Biochemist: The target is a glyoxalase from an Actinomycetes bacterium: MRLHHVNIAVHPDLLEAEMGFLAGCLGLSRLDPGPELAERARWYEFPDGSQVHLSRTTDPISTRPGHIALDVGDALDEIDQRLVAAGLSPQRQQGREPAVSLVSDPAGHLWELRAPD

The starting minibinder is: GDAQLALLLAAAREEVDDPDSDDFYALISYWFQFAGLSKNPLYRDNPEYLALVESVQAAWQNPKFKRSSIPELKRELRRLVEFLERQVAARAQ

Structure prediction before any mutation:
């Protein structure tokens, strides 16, 4: 058993910013969903083959999410810099081992970005 | 706008007022949403807003007291929520 994907619902006005977070800040590769889905599907892939899918919603942002935690290898400082450059506010946790940053993405979801155990 | 903010405030109020709630990351998620108002002209230069945002951050960023931080985090987040509720209510008049 392994994680196939997570789906993140995003307001249409925030879709481009969320795509920039996944591809530009996290460095995920965008997947080709095939011709029938190409107009609407926004799929991204981690190096291990698990995926993030963006769906659209006009509903209010959920205020009771869990969070997604990523092992980012040795890239944490580089990712924090890209997040800041994108206008986001990553919060490096003081005194944490392994190193951890928390950040809210443009869609309002909490992410935990961590160095390996 | 204020309509989305009011929905977030109602949800945060429910969380901080529930004595059985202990979801540390949910409380941090609310802080991120309200701290994002620092980019909004209505709040960015308001000294009470800025002080409240900093107090909530200090409550959850303490590395030695993460689990014991929940009561303090709820108290500080409640103060921020109450301030923002007053701001929204004042603009609705």
């Amino acid at each position: 058993m392994r994680l196939h994907h997570v789906n993140i619902a995003v307001h249409p006005d925030l879709l481009e910013a969320e795509m920039g977070f996944l591809a530009g800040c996290l460095g995920l590769s965008r997947l080709d969903p095939g011709p029938e889905l190409a107009e609407r599907a926004r799929w991204y892939e981690f190096p291990d083959g698990s995926q993030v899918h963006l769906s659209r919603t006009t509903d209010p942002i959920s205020t009771r999410p869990g969070h997604i935690a990523l092992d980012v290898g040795d890239a944490l400082d580089e990712i924090d810099q890209r997040l800041v450059a994108a206008g986001l506010s990553p919060q490096r946790q003081q005194g944490r081992e392994p190193a951890v940053s928390l950040v809210s993405d443009p869609a309002g979801h909490l992410w935990e970005l961590r160095a390996p155990d | 706008g204020d309509a989305q903010l009011a929905l977030l405030l109602a949800a945060a109020r429910e969380e901080v007022d529930d004595p059985d709630s202990d979801d540390f990351y949910a409380l941090i998620s609310y802080w991120f949403q309200f701290a994002g108002l620092s980019k909004n002209p209505l709040y960015r230069d308001n000294p009470e807003y800025l002080a409240l945002v900093e107090s909530v951050q200090a409550a959850w960023q303490n590395p030695k007291f993460k689990r014991s931080s929940i009561p303090e985090l709820k108290r500080e987040l409640r103060r921020l929520v109450e301030f923002l509720e007053r701001q929204v209510a004042a603009r609705a008049q």

Structural biologist: Every structure and outcome here is a computed prediction, with no binding measurements behind it.

Biochemist: The first round mutates binder Trp60, in helix 3, to Phe. The tryptophan lies against the target's Gln91 and Leu102. Is the variant predicted to bind more weakly than the starting design, or more strongly?

Structural biologist: Much more strongly, most likely, so it becomes the incumbent. Phe60 keeps the target's Gln91 but gives up Leu102, which binder Phe24 now touches. Binder Gln61 also gains a hydrogen bond to the backbone of target Arg92. The smaller ring may let its neighbours settle closer.

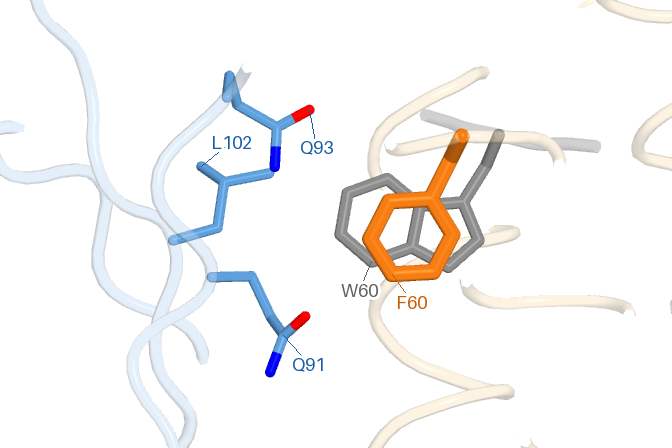
Trp60 to Phe near target Gln91, Gln93 and Leu102, with the old side chain gray, the new one orange and target residues blue. Only one of the repeated predictions is pictured each time, with dashes for its possible hydrogen bonds; the text counts only contacts that most of the models share.

Biochemist: Binder Phe32, in helix 2, contacts the target's Gln91 and its strand residues Leu102, Val103, Ser104 and Leu110. What does Phe32 to Val do to the predicted affinity?

Structural biologist: It is predicted to lower it sharply, so Phe32 stays. The variant has no reliably modelled placement on the target, but a short, branched valine probably cannot span the patch that the ring covers.

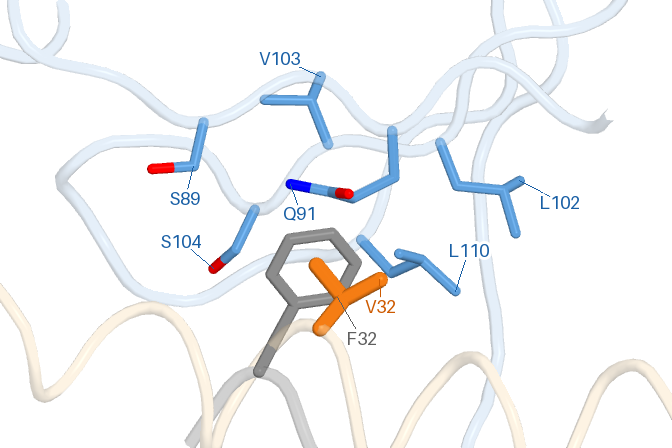
Phe32 to Val, with target Gln91, Leu102, Val103, Ser104 and Leu110.

Biochemist: Binder Ile28, also in helix 2, rests on target Leu102. How would you describe the modelled impact of Ile28 to Phe on binding?

Structural biologist: Strongly negative, most likely, and the incumbent keeps Ile28. The complex is too uncertain to read contacts from. Both residues are hydrophobic, so I suspect the ring is too bulky here.

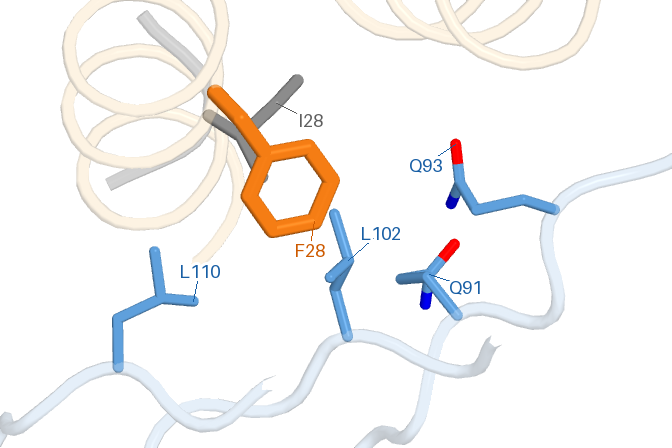
Ile28 to Phe, with target Gln91, Gln93, Leu102 and Leu110.

Biochemist: In helix 3, binder Gln57 hydrogen-bonds to target Gln91. Might Gln57 to Tyr be expected to bind more poorly?

Structural biologist: Yes, much poorer binding is expected, so Gln57 remains. Tyrosine both hydrogen-bonds to Gln91 and leans on it, but binder Phe60 loses its contact with that residue. Binder Gln61 loses its bond there too, turning to target Gln93 and Gln94. The ring seems to displace its neighbours from a shared partner.

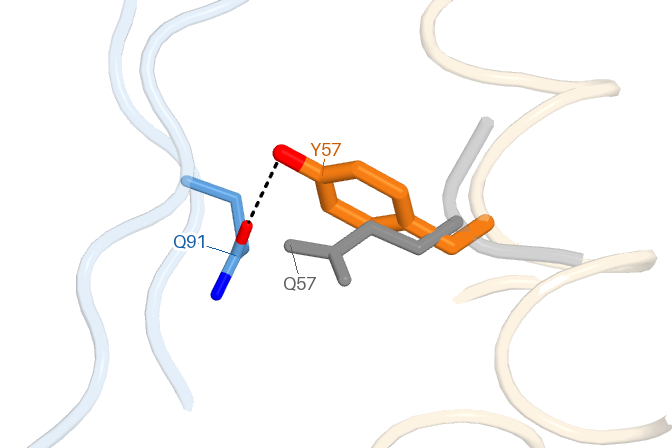
Gln57 to Tyr, with target Gln91.

Biochemist: In the incumbent, Gln33 of helix 2 hydrogen-bonds to the backbone of target Gly108. Would Gln33 to Glu be expected to bind any differently?

Structural biologist: Yes, more weakly by prediction, so it is dropped. Glu33 only grazes target Thr63 and Gly108, and the contacts that binder Phe24 and Gln61 gained earlier disappear, though Gln61 adds a backbone bond to target Gln94. Glutamate lacks the amide's hydrogen-bond donor, which a backbone carbonyl would presumably need.

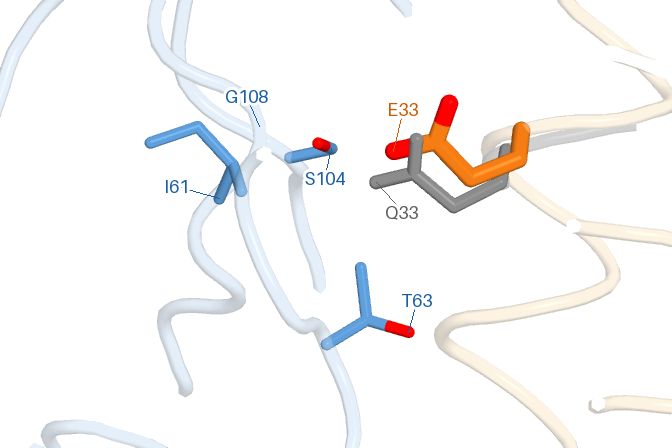
Gln33 to Glu, with target Ile61, Thr63, Ser104 and Gly108.

Biochemist: Binder Tyr30, in helix 2, hydrogen-bonds to the backbone of Thr63 in a target loop. Is the Tyr30 to Trp variant expected to bind worse?

Structural biologist: No, it is predicted to bind better, and Trp30 joins Phe60 in the incumbent. It preserves the bond and also lies against target Arg64. Binder Asp23 gains a salt bridge to that arginine, and binder Gln4 bonds to the backbone of target Ile61, although binder Gln33 releases target Gly108. The broad indole may steady the arginine for its acidic partners.

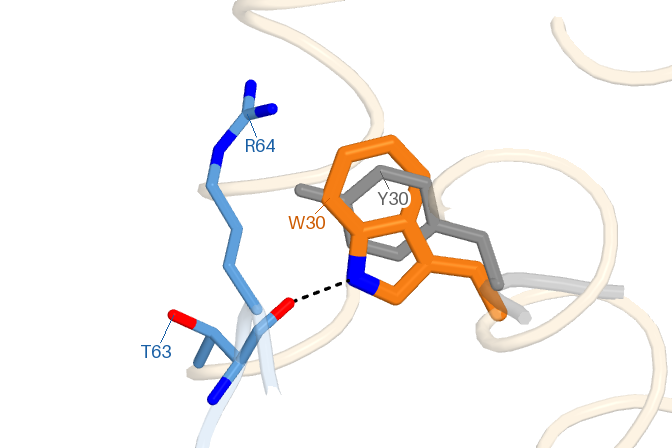
Tyr30 to Trp, with target Thr63 and Arg64.

Biochemist: Next is binder Phe32 to Tyr, where the ring covers the target from Gln91 across to Leu110. Is that predicted to bind more weakly than the incumbent, or more strongly?

Structural biologist: More weakly, most likely, so Phe32 is retained. Tyrosine hydrogen-bonds to the backbone of target Ser89 and Leu102 but no longer packs against Leu102. Binder Gln4 and Leu7 also lose packing against target Ile61 and Pro60, respectively. The new bonds may do no more than repay the cost of burying a hydroxyl.

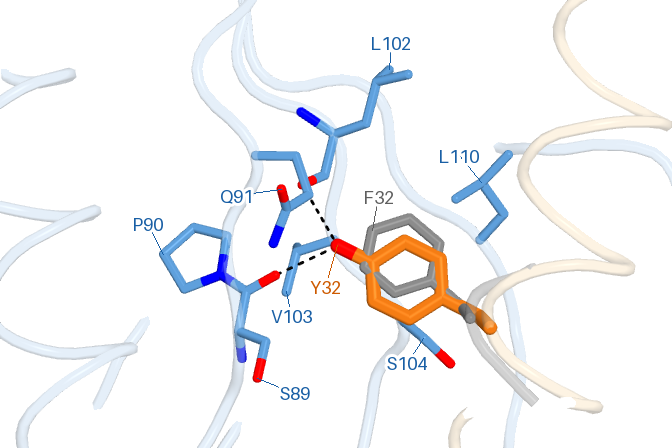
Phe32 to Tyr, with target Ser89, Gln91, Leu102, Ser104 and Leu110.

Biochemist: Binder Phe60 sits against target Gln91. What does Phe60 to Gly do to the modelled affinity?

Structural biologist: It lowers the computed affinity greatly, and the incumbent stands. Glycine merely brushes target Gln93, while binder Gln4 and Leu8 lose contacts with target Ile61 and Thr63. Removing the ring probably leaves a gap, and glycine may also loosen helix 3.

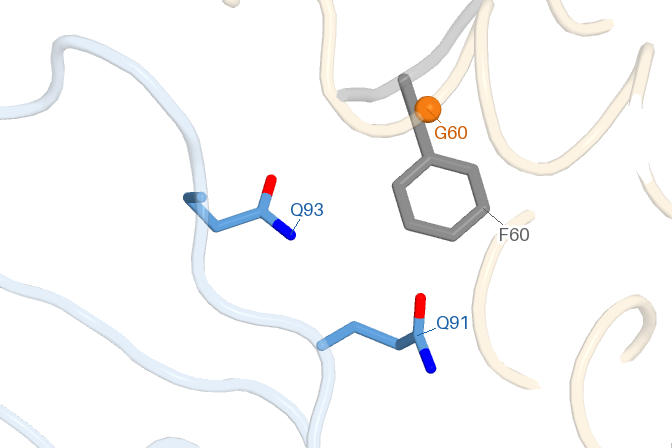
Phe60 to Gly, with target Gln91 and Gln93.

Biochemist: Its neighbour, binder Gln61, hydrogen-bonds to target Gln91. How would you describe the predicted impact of Gln61 to Ile?

Structural biologist: Very negative, most likely, so Gln61 is kept. Isoleucine touches target Gln91 and Gln94 and forms a backbone-to-backbone bond with the latter, but its side chain cannot hydrogen-bond. Binder Gln4 also loses its hold on target Pro60 and Ile61. Nonpolar contact appears to be a poor substitute for this amide.

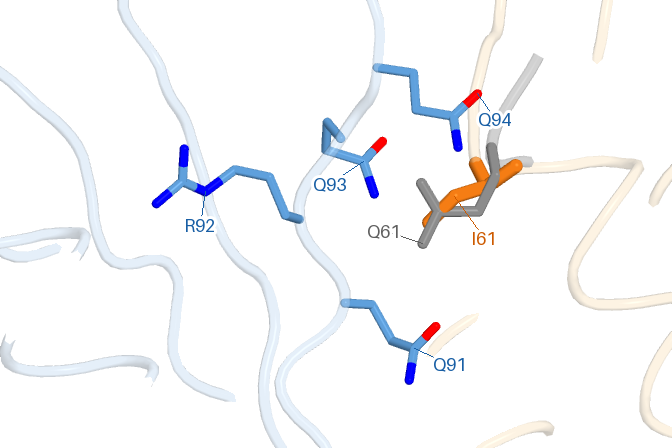
Gln61 to Ile, with target Gln91, Arg92, Gln93 and Gln94.

Biochemist: Binder Phe32 reaches both Leu102 and Leu110 on the target's strands. Might Phe32 to Met be expected to bind more poorly?

Structural biologist: Yes, far poorer binding is expected, and it is set aside. Methionine retains most of the patch but misses Leu110, and binder Gln57, Phe60 and Gln61 all lose interactions with target Gln91. A flat, rigid ring may organize this region in a way a flexible chain cannot.

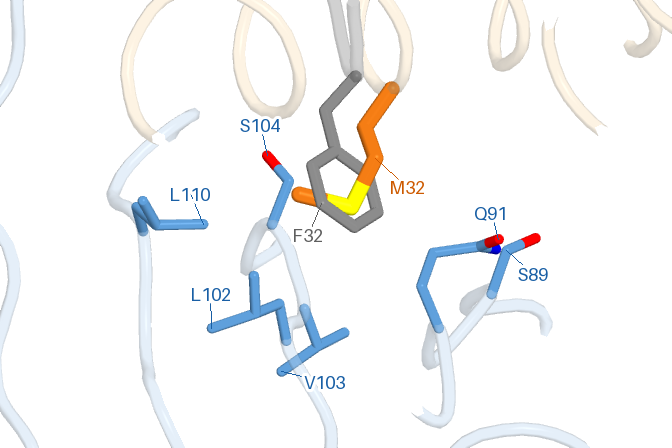
Phe32 to Met, with target Gln91, Leu102, Val103, Ser104 and Leu110.

Biochemist: Would binder Phe60 to Met, replacing the ring that rests on target Gln91, be expected to change binding?

Structural biologist: Yes, it is predicted to weaken it, so Phe60 stays. Methionine still touches Gln91, and the only loss is binder Gln4's packing against target Ile61. The contacts don't readily explain this result.

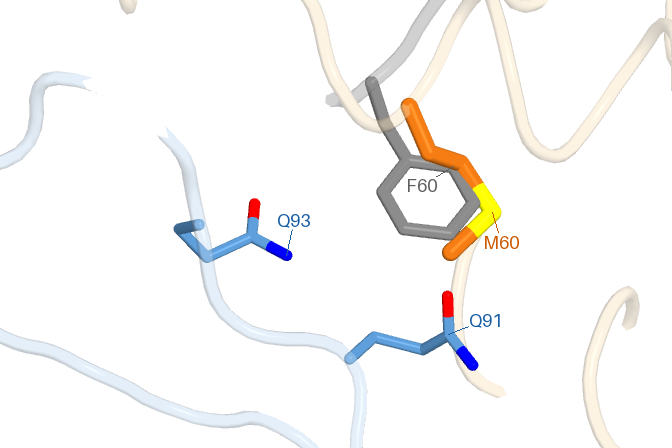
Phe60 to Met, with target Gln91 and Gln93.

Biochemist: In helix 1, binder Glu15 forms a salt bridge with target Arg64. Is Glu15 to Ala expected to bind worse?

Structural biologist: Yes, worse in the prediction, so Glu15 remains. Alanine makes no consistent target contact, and Arg64 also loses its bridge to binder Asp23 and its contact with binder Trp30. That suggests the glutamate positions the arginine for both.

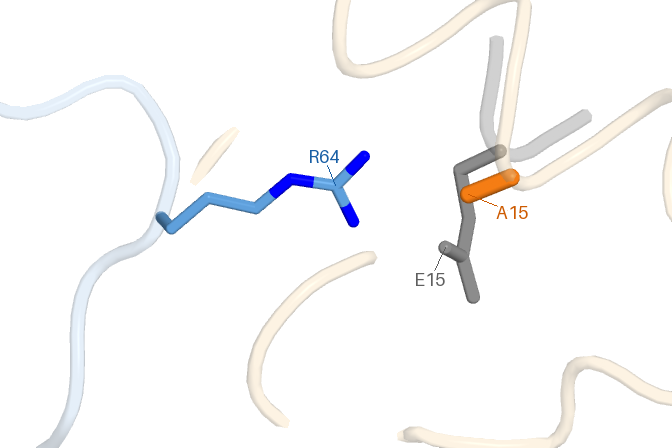
Glu15 to Ala, with target Arg64.

Biochemist: And binder Glu15 to Arg, at that same salt bridge: is it predicted to be weaker than the incumbent, or stronger?

Structural biologist: Much weaker, most likely, and it is not carried forward. Arg15 finds no stable partner on the target. The same Asp23 and Trp30 interactions vanish, along with Trp30's bond to target Thr63. Repulsion from target Arg64 plausibly makes charge reversal costlier than charge removal.

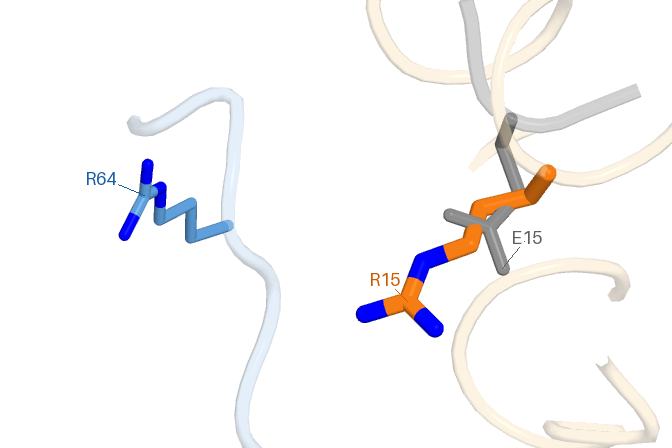
Glu15 to Arg, with target Arg64.

Biochemist: Binder Ser29, in helix 2, only skims target Pro65 and Leu110. What does Ser29 to Phe do to the computed affinity?

Structural biologist: It raises the predicted affinity, and Phe29 enters the incumbent. The ring nestles against target Ile61, Thr63, Pro65 and Leu110, apparently filling a largely nonpolar space between loop and strand. Along helix 2, binder Tyr25 gains contact with target Glu112, Ala26 meets target Arg64, and Gln33 recovers its bond to target Gly108. Those gains seem to outweigh some lost packing by binder Gln4, Leu7 and Ala11 in helix 1.

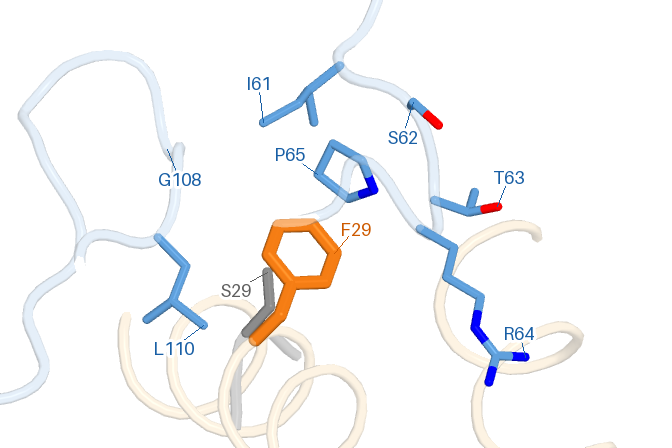
Ser29 to Phe, with target Ile61, Thr63, Pro65 and Leu110.

Biochemist: With Phe29 in place, binder Phe60 still rests on target Gln91. How would you describe the predicted impact of Phe60 to Met now?

Structural biologist: Negative, most likely, so the incumbent is unchanged. Methionine again touches Gln91, but this time binder Gln61 loses its bond to the backbone of target Arg92. A setback in both backgrounds suggests that the phenyl ring's shape matters beyond simply making contact.

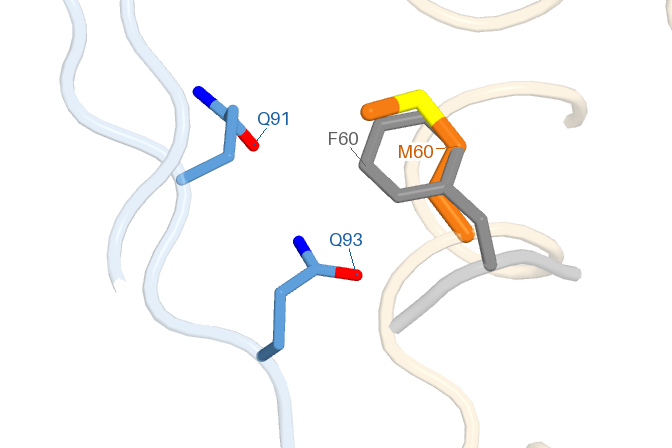
Phe60 to Met, with target Gln91 and Gln93.

Biochemist: Binder Phe32 still covers the same strand patch around target Leu102. Would Phe32 to Tyr be expected to bind any differently from this incumbent?

Structural biologist: No, essentially no differently in the prediction, and Phe32 stays. Tyrosine again bonds to the backbone of target Ser89 and Leu102, while binder Phe29 loses target Leu110 and binder Pro63 loses target Gln94. The hydroxyl's cost seems to depend on its surroundings, but its extra bonds bring no net gain in either round.

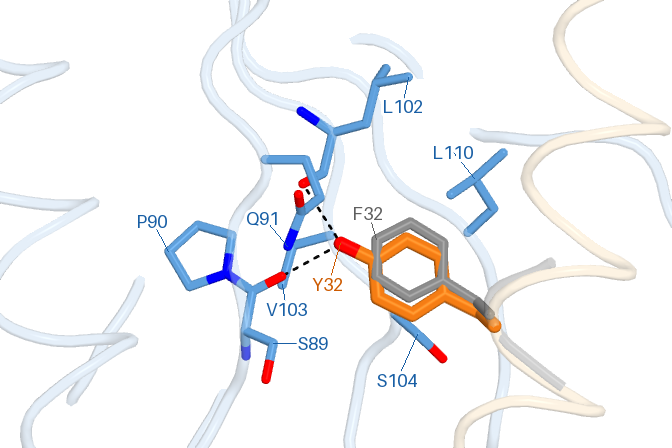
Phe32 to Tyr, with target Ser89, Gln91, Leu102, Ser104 and Leu110.

Biochemist: Which design comes out best overall?

Structural biologist: The one combining Trp60 to Phe, Tyr30 to Trp and Ser29 to Phe. It has a confidently modelled interface and is predicted to bind far better than the start: GDAQLALLLAAAREEVDDPDSDDFYALIFWWFQFAGLSKNPLYRDNPEYLALVESVQAAFQNPKFKRSSIPELKRELRRLVEFLERQVAARAQ

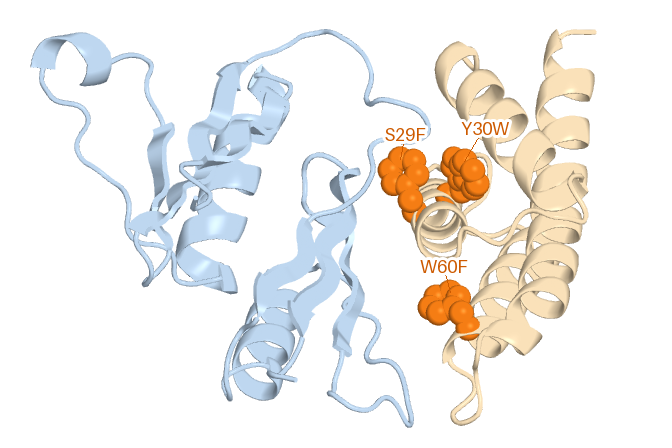
The final complex, with the target pale blue, the binder pale orange and the mutated side chains Phe29, Trp30 and Phe60 as orange spheres.

Biochemist: So what does this target want from a binder?

Structural biologist: The predictions favor a hydrophobic face on binder helix 2, laid over the target's Leu102 and Leu110. That means a phenyl ring at position 32, another at 29 reaching toward the loop, and the more compact isoleucine at 28. Binder Phe24, Tyr25 and Trp31 also make contact, though no mutation tests them.

At one edge, target Arg64 is best served by an acid at binder position 15, supported by Asp23 and the indole of Trp30. At the other, target Gln91 favors the binder's amides at 57 and 61, with phenylalanine at 60. Binder Gln33 offers a hydrogen-bond donor to the target backbone.

The predictions argue against removing or reversing the charge at binder position 15, putting an acid at 33, trading the amides at 57 and 61 for bulky or nonpolar groups, and giving up the rings at 32 and 60. Added bulk is favored at 29 and 30 but disfavored at 28 and 60, so a larger side chain seems to help only where there is room for it.